The target is a DUF262 domain-containing protein from Methanococcus maripaludis.

Target sequence: MQDLKVEKIIPYNIYFSISECKQLIDESYLVIDRGLPREYYYDDIKASEIVESILLPRVLGEVIYLHEEDSVYYSSIDGKQRILSMIRFINNEFPLTELKKLKELNGKYFRDLDSQLQRKYEKWGIWAILLKKES

Starting nanobody (VHH), numbered sequentially along the chain: QVQLVESGGGLVQAGGSLRLSCTASGYSGIFSVMAWYRQAPGKERELVAAINSDGNIPYADSVKGRFTISRDNTKNTVSLQMDSLKPEDTAVYYCNASRRRRSPLDPDNFWGQGTQVTVSS

Backbone model:
């Protein structure tokens, strides 16, 4: 007899682009920063490492974990840093700094990238897993 | 009605190999994501590997280099080749498929019944 007191957590696969992520945040369907102090702590160097990993030839990405409350979606702490770094760059909030591989891009904001790189970045897919209790 | 049916589980000695397969019926389109999850007793279900229609593939760190996911969109089949199996890989393995609806945050998700993989030391 299975123990009926154990809650089952069911993962849901979610795959969306950086541009879709930005739109969902702008429309308040995805909440990354709840306005609490120091929710984002990456410096420009670390944020640039995230952007560089996206612009390099196809590499398997890490998965970001989400949860849902009242039809609004929230990221885990580690997922917040990655997502916010991605969004800060597409919003032209910092220049790429101390890149180790794509050194020719150092000093460039998103707006300074050629259109092919901009589209590659915008279309880059975020793997997310929504952890949801079985209802 | 979409149904996912797994096959290929079983008992194998450490260092051995298994190939899991999962076929979806009841849908003629292409799922945006097909994936394998696993759940050991007392643990939460965890992602093993996923593959989107464009071929981008995340793997769990614990299986990277040992497991290979692939899909055949013409048959709506996803497979998981599991090499160099370890006792830690013992779990029920679940097939999962996702298809987008209106929002990328609210896809249809479908699950198979699971297939047991047991790796003896």

All structures and binding outcomes described here are computed predictions rather than measurements.

In round 1, R100→H in the binder's CDR3 is predicted to weaken binding. R100 forms a salt bridge with E20 on a target helix, which the shorter, mostly neutral histidine would probably fail to keep. The variant cannot be placed reliably on the target, so this explanation is an inference. The starting sequence remains the working design.

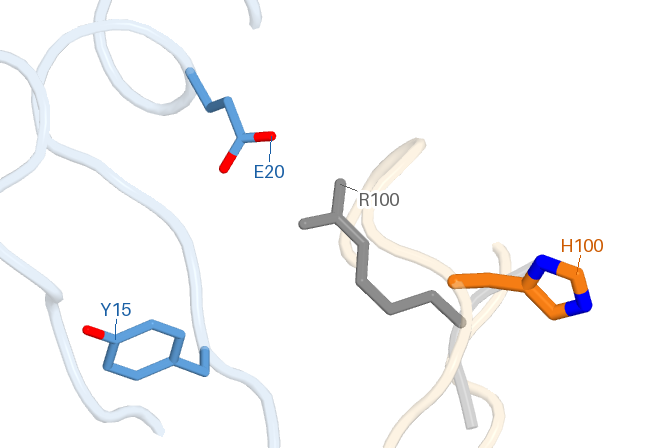
R100→H near target Y15 and E20, with the old side chain in gray, the new one in orange and target residues in blue. Dashes in these pictures mark polar contacts in a single prediction; a bond that most other predictions lack is treated as absent in the text.

Round 2 makes the CDR3 replacements S98→D/P104→R, and the result is a large predicted loss. In the working design, S98 grazes target N13 and P104 rests against target F16. The variant's own contacts are unknown because its binding geometry is uncertain. Exchanging a rigid, nonpolar ring for a flexible, charged side chain may disturb the loop, but the aspartate could also contribute. Neither replacement is kept.

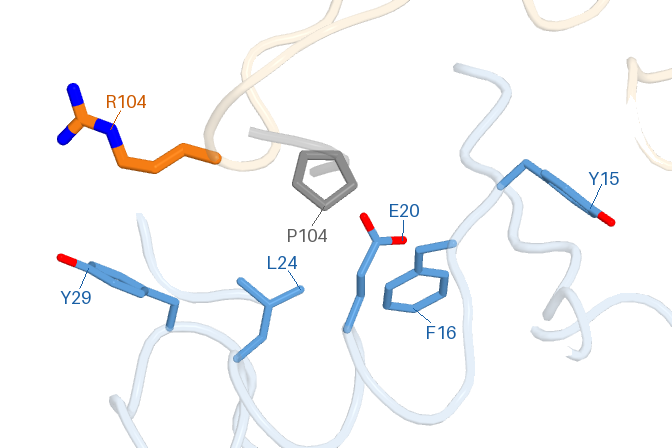
P104→R near target Y15, F16, E20, L24 and Y29, with the variant superimposed on the earlier design's pose.

With P58→A in CDR2, the round 3 variant is expected to be a stronger binder. Proline lies against target V63 and W127, whereas alanine meets only W127. Nearby, binder N56 shifts its packing from target R58 to target Y15, and binder N52 loses its hydrogen bond to that tyrosine. A smaller residue with a less constrained backbone may let CDR2 settle more comfortably against these aromatic side chains. A58 enters the working design.

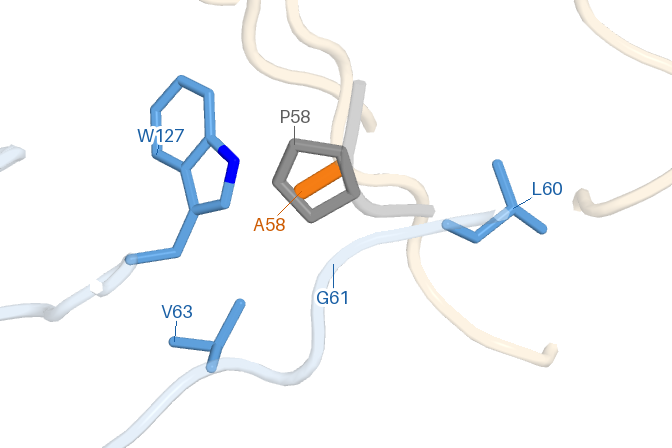
P58→A beside target L60, G61, V63 and W127.

Round 4, I57→T/A58→P in CDR2, is predicted to be harmful. I57 lightly touches target L60, G61 and W127, while threonine brushes only L60. Proline regains the contact with target V63, and binder N52 again hydrogen-bonds to target Y15. However, binder N56 loses both its hydrogen bond and its packing with that tyrosine, and binder Y59 leaves target L60. This partial reversal of round 3 suggests that proline is responsible, although the pair alone cannot establish it. The working design is unchanged.

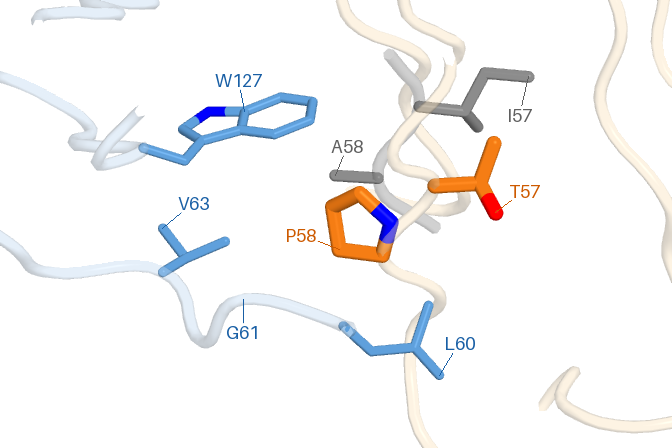
I57→T/A58→P with target L60, G61, V63 and W127.

Round 5 tests I57→T alone, which is predicted to be harmless, with no clear gain. The faint contacts of isoleucine shrink to a light touch on target W127, so this side chain appears to contribute little. The comparison also points to proline as the cause of the predicted loss in round 4. The working design keeps I57.

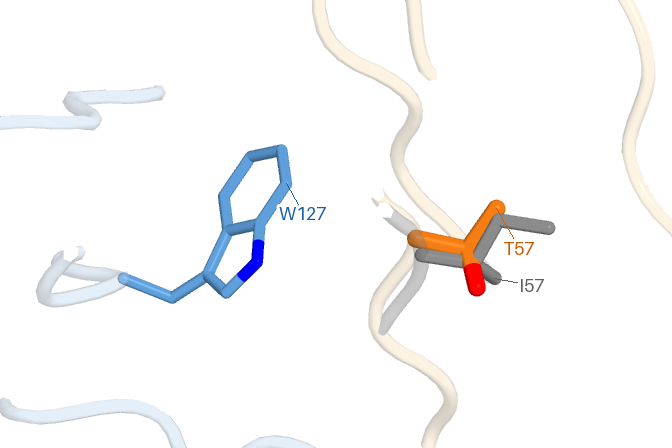
I57→T next to target W127.

In round 6, P107→R in CDR3 leaves predicted binding essentially unchanged. Arginine preserves the packing against target strand residues Y12 and I14 and adds a hydrogen bond to the backbone of target Y15. Binder P104 also gains contact with target E20. Meanwhile, binder R100 loses its own bond to the Y15 backbone, and the backbone of binder L105 loses its bond to target Y73. These changes plausibly cancel, and the replacement is not carried forward.

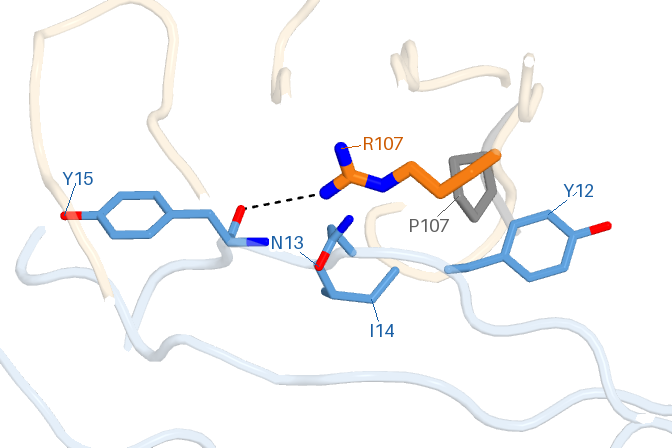
P107→R alongside target Y12, N13, I14 and Y15.

The round 7 variant, N56→M/I57→N in CDR2, is less likely to bind, by the model. N56 packs against target Y15 and hydrogen-bonds to it, whereas methionine lacks the polar amide and only skims target Y15, W124 and W127. N57 gains a main-chain hydrogen bond with target G61, and binder N52 bonds to target Y15. Farther away, binder R100 and N109 lose their bonds to the target backbone at Y15 and P11, respectively. The new interactions apparently fail to compensate, and both replacements are dropped.

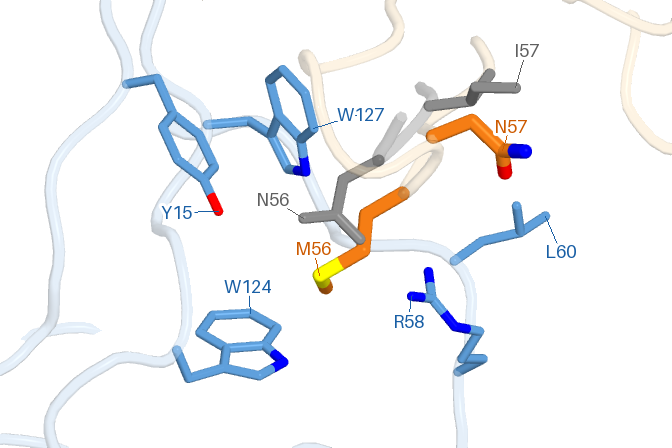
N56→M/I57→N among target Y15, R58, L60, W124 and W127.

Round 8 combines CDR2 and CDR3 replacements in I57→Y/S103→I, which is expected to give a much weaker binder. Tyrosine lies against L60 in a target loop and forms a main-chain hydrogen bond with target G61. S103 has a marginal contact with target L24, and isoleucine finds no stable partner. Target Y15 gains packing from binder V33 and a bond from binder N52, but loses packing from binder N56 and its backbone bond with binder R100. Binder Y59 also leaves target L60. The bulky tyrosine may shift CDR2, or the isoleucine may disturb CDR3, but their effects cannot be separated. Neither is retained.

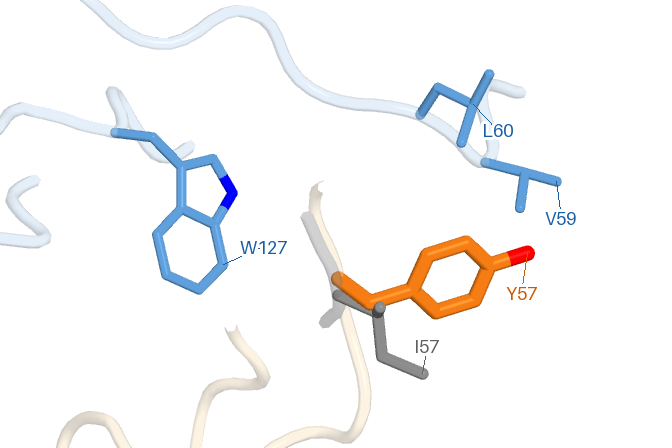
I57→Y near target V59, L60 and W127.

Round 9 brings a predicted loss with N52→R in CDR2. Like asparagine, arginine sits against target Y15 and W127, and it also reaches the backbone of target G125 with a hydrogen bond. Yet binder N56 loses its bond and packing with target Y15, and binder framework residue Y37 no longer packs against target N13. The long side chain may make its extra bond at the expense of existing contacts. N52 stays in the working design.

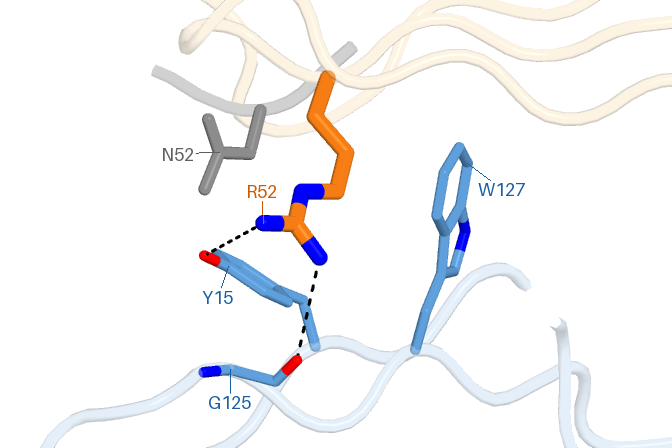
N52→R with target Y15, G125 and W127.

In round 10, I57→T/P107→V, spanning CDR2 and CDR3, is predicted to strengthen binding. Threonine only brushes target W127, and valine keeps proline's contacts with target Y12 and I14. Elsewhere in CDR3, P104 moves from target F16 to E20, and binder L105 gains packing against target L66. Because I57→T alone makes little difference, valine is the likely source of the gain, at least alongside T57. Its branched, nonpolar side chain suits the strand surface, and removing proline may let the loop adjust. Both replacements join the working design.

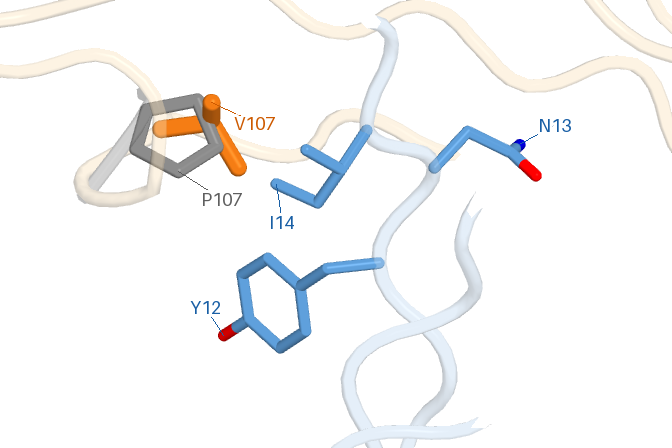
P107→V beside target Y12, N13 and I14.

Round 11 introduces V33→W/N56→P in CDR1 and CDR2, a pair predicted to be very harmful. Tryptophan keeps valine's contacts with target N13 and W127 and extends to target Y15 and L60. Proline cannot supply asparagine's hydrogen bond to target Y15 and lies against target R58 and L60 instead. Binder P104 regains target F16, but binder Y37 loses its bond and packing with target N13, and binder N52 comes away from target Y15. Crowding by the indole ring and distortion of CDR2 are both plausible causes. The pair is discarded.

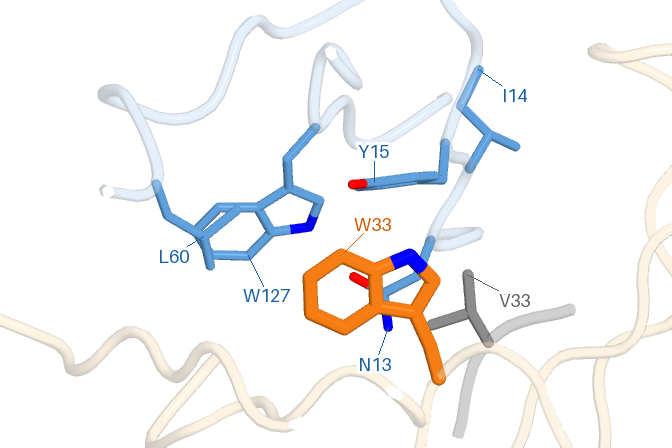
V33→W among target N13, I14, Y15, L60 and W127.

A weaker binder is expected from V33→I/S98→D, the CDR1 and CDR3 replacements of round 12. Isoleucine adds target Y15 and L60 to valine's contacts. Aspartate turns serine's light touch on target N13 into packing and hydrogen bonds with its side chain and backbone. Binder S32 and N52 also gain interactions with target Y15. In exchange, binder Y37 loses packing against target N13, binder N52 leaves target W127, and binder L47 slides from target I129 to W127. Added contacts around N13 may thus displace the framework, though neither replacement is isolated. The working design stays as it is.

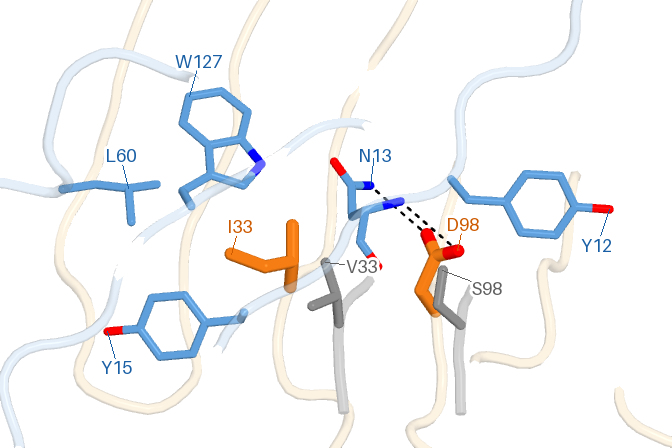
V33→I/S98→D with target Y12, N13, Y15, L60 and W127.

Round 13, N52→H/Y59→V in CDR2, yields a design that is more likely to bind, by the model. Histidine preserves the packing against target Y15 and W127. Y59 has no persistent target contact at this stage, and valine just reaches target G61. The clearest change is at binder D54, which now packs against target Y15 and hydrogen-bonds to it. A compact imidazole ring may suit the aromatic surface and help position D54, but the gain can be assigned only to the pair. Both replacements are carried forward.

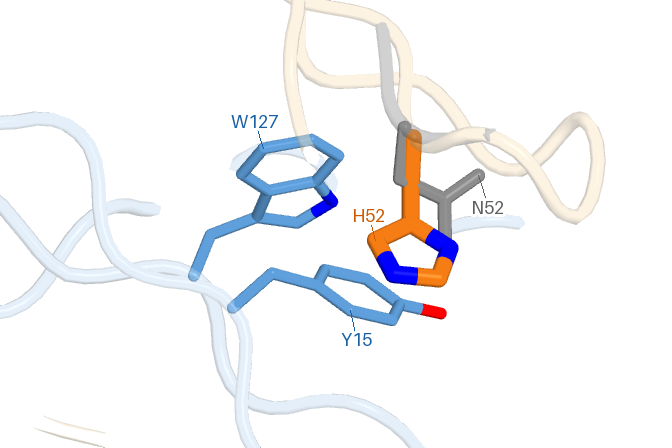
N52→H next to target Y15 and W127.

In round 14, A35→P/H52→R in CDR1 and CDR2 is predicted to weaken binding. Proline presses against target N13, which alanine only grazes. Arginine hydrogen-bonds to target Y15 and the backbone of target G125, but gives up histidine's packing against target W127. Binder S32 and V33 gain contact with target Y15, and the V33 backbone bonds to target N13. Binder Y37, however, loses its hold on N13, and binder L47 leaves target I129. As in round 12, closer CDR1 contact may come at the framework's expense. Neither replacement is adopted.

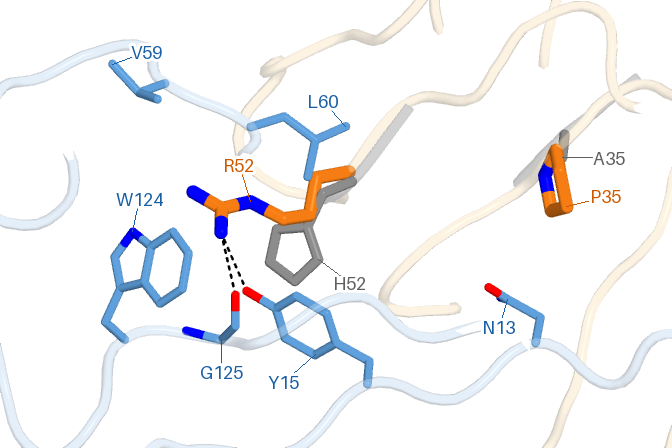
A35→P/H52→R near target N13, Y15, V59, L60, W124 and G125, with the old binder superimposed on the new pose.

Round 15 makes D54→Y/L105→I in CDR2 and CDR3, with a predicted loss. D54 packs and hydrogen-bonds with target Y15, whereas tyrosine makes no lasting target contact, and binder N56 also loses its bond to Y15. Isoleucine keeps leucine's contacts with target L24, L66 and Y73 but trades target F16 for I14. Loss of the polar contacts around Y15 is a plausible cause, although the altered branching at binder position 105 may also matter. The pair is not kept.

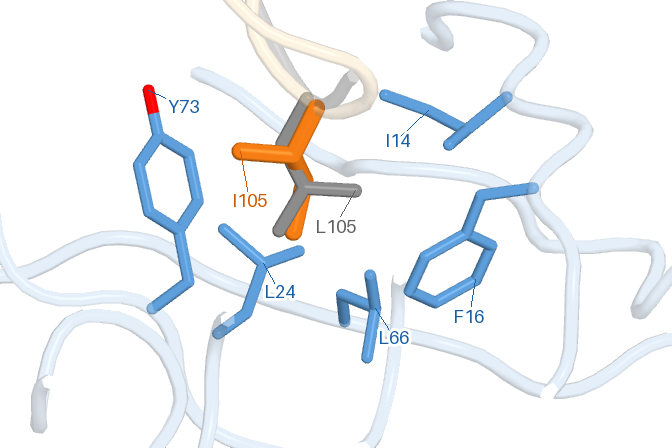
L105→I among target I14, F16, L24, L66 and Y73.

The best design overall is the working design from round 13. It carries N52→H/I57→T/P58→A/Y59→V/P107→V, has a confidently modelled interface, and is expected to be a much stronger binder than the starting nanobody.

Final sequence: QVQLVESGGGLVQAGGSLRLSCTASGYSGIFSVMAWYRQAPGKERELVAAIHSDGNTAVADSVKGRFTISRDNTKNTVSLQMDSLKPEDTAVYYCNASRRRRSPLDVDNFWGQGTQVTVSS

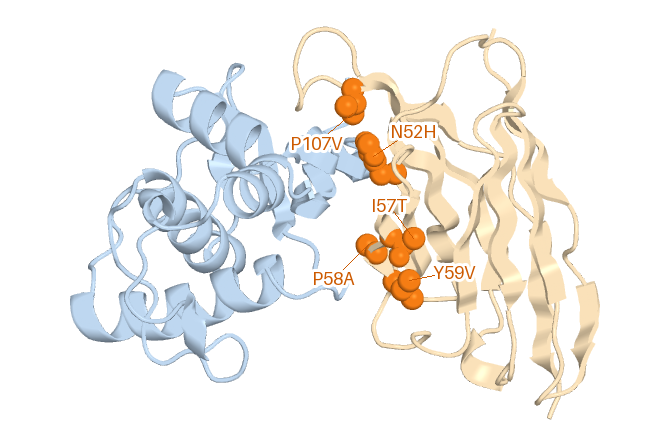
The whole final complex, with the target in pale blue, the binder in pale orange and the side chains that differ from the start as orange spheres.

For this target, the predictions favor compact side chains around its aromatic residues Y15 and W127. Binder V33, A50, H52 and A58 cover W127, and the backbone of binder T57 hydrogen-bonds to it. H52 also meets Y15, to which the short, polar binder residues D54 and N56 supply hydrogen bonds. The binder framework takes part as well, with Y37 against target P11 and N13, L47 against target I129, and W111 against target P11.

In CDR3, the predictions favor arginine at position 100 for the salt bridge to target E20, and valine at 107 against target Y12 and I14. The best design also retains P104 against the target helix, L105 in the hydrophobic patch of target F16, L24, L66 and Y73, and N109 bonded to the backbone of target P11, although none of these is tested alone.

The binder residues most clearly disfavored are histidine at 100, arginine at 52 and proline at 58. Paired replacements also argue, less directly, against enlarging binder position 33, placing aspartate at 98, or removing the short polar groups at 54 and 56. Extra contacts are generally not predicted to help when they cost the packing of binder Y37 against target N13 or of binder N56 against target Y15.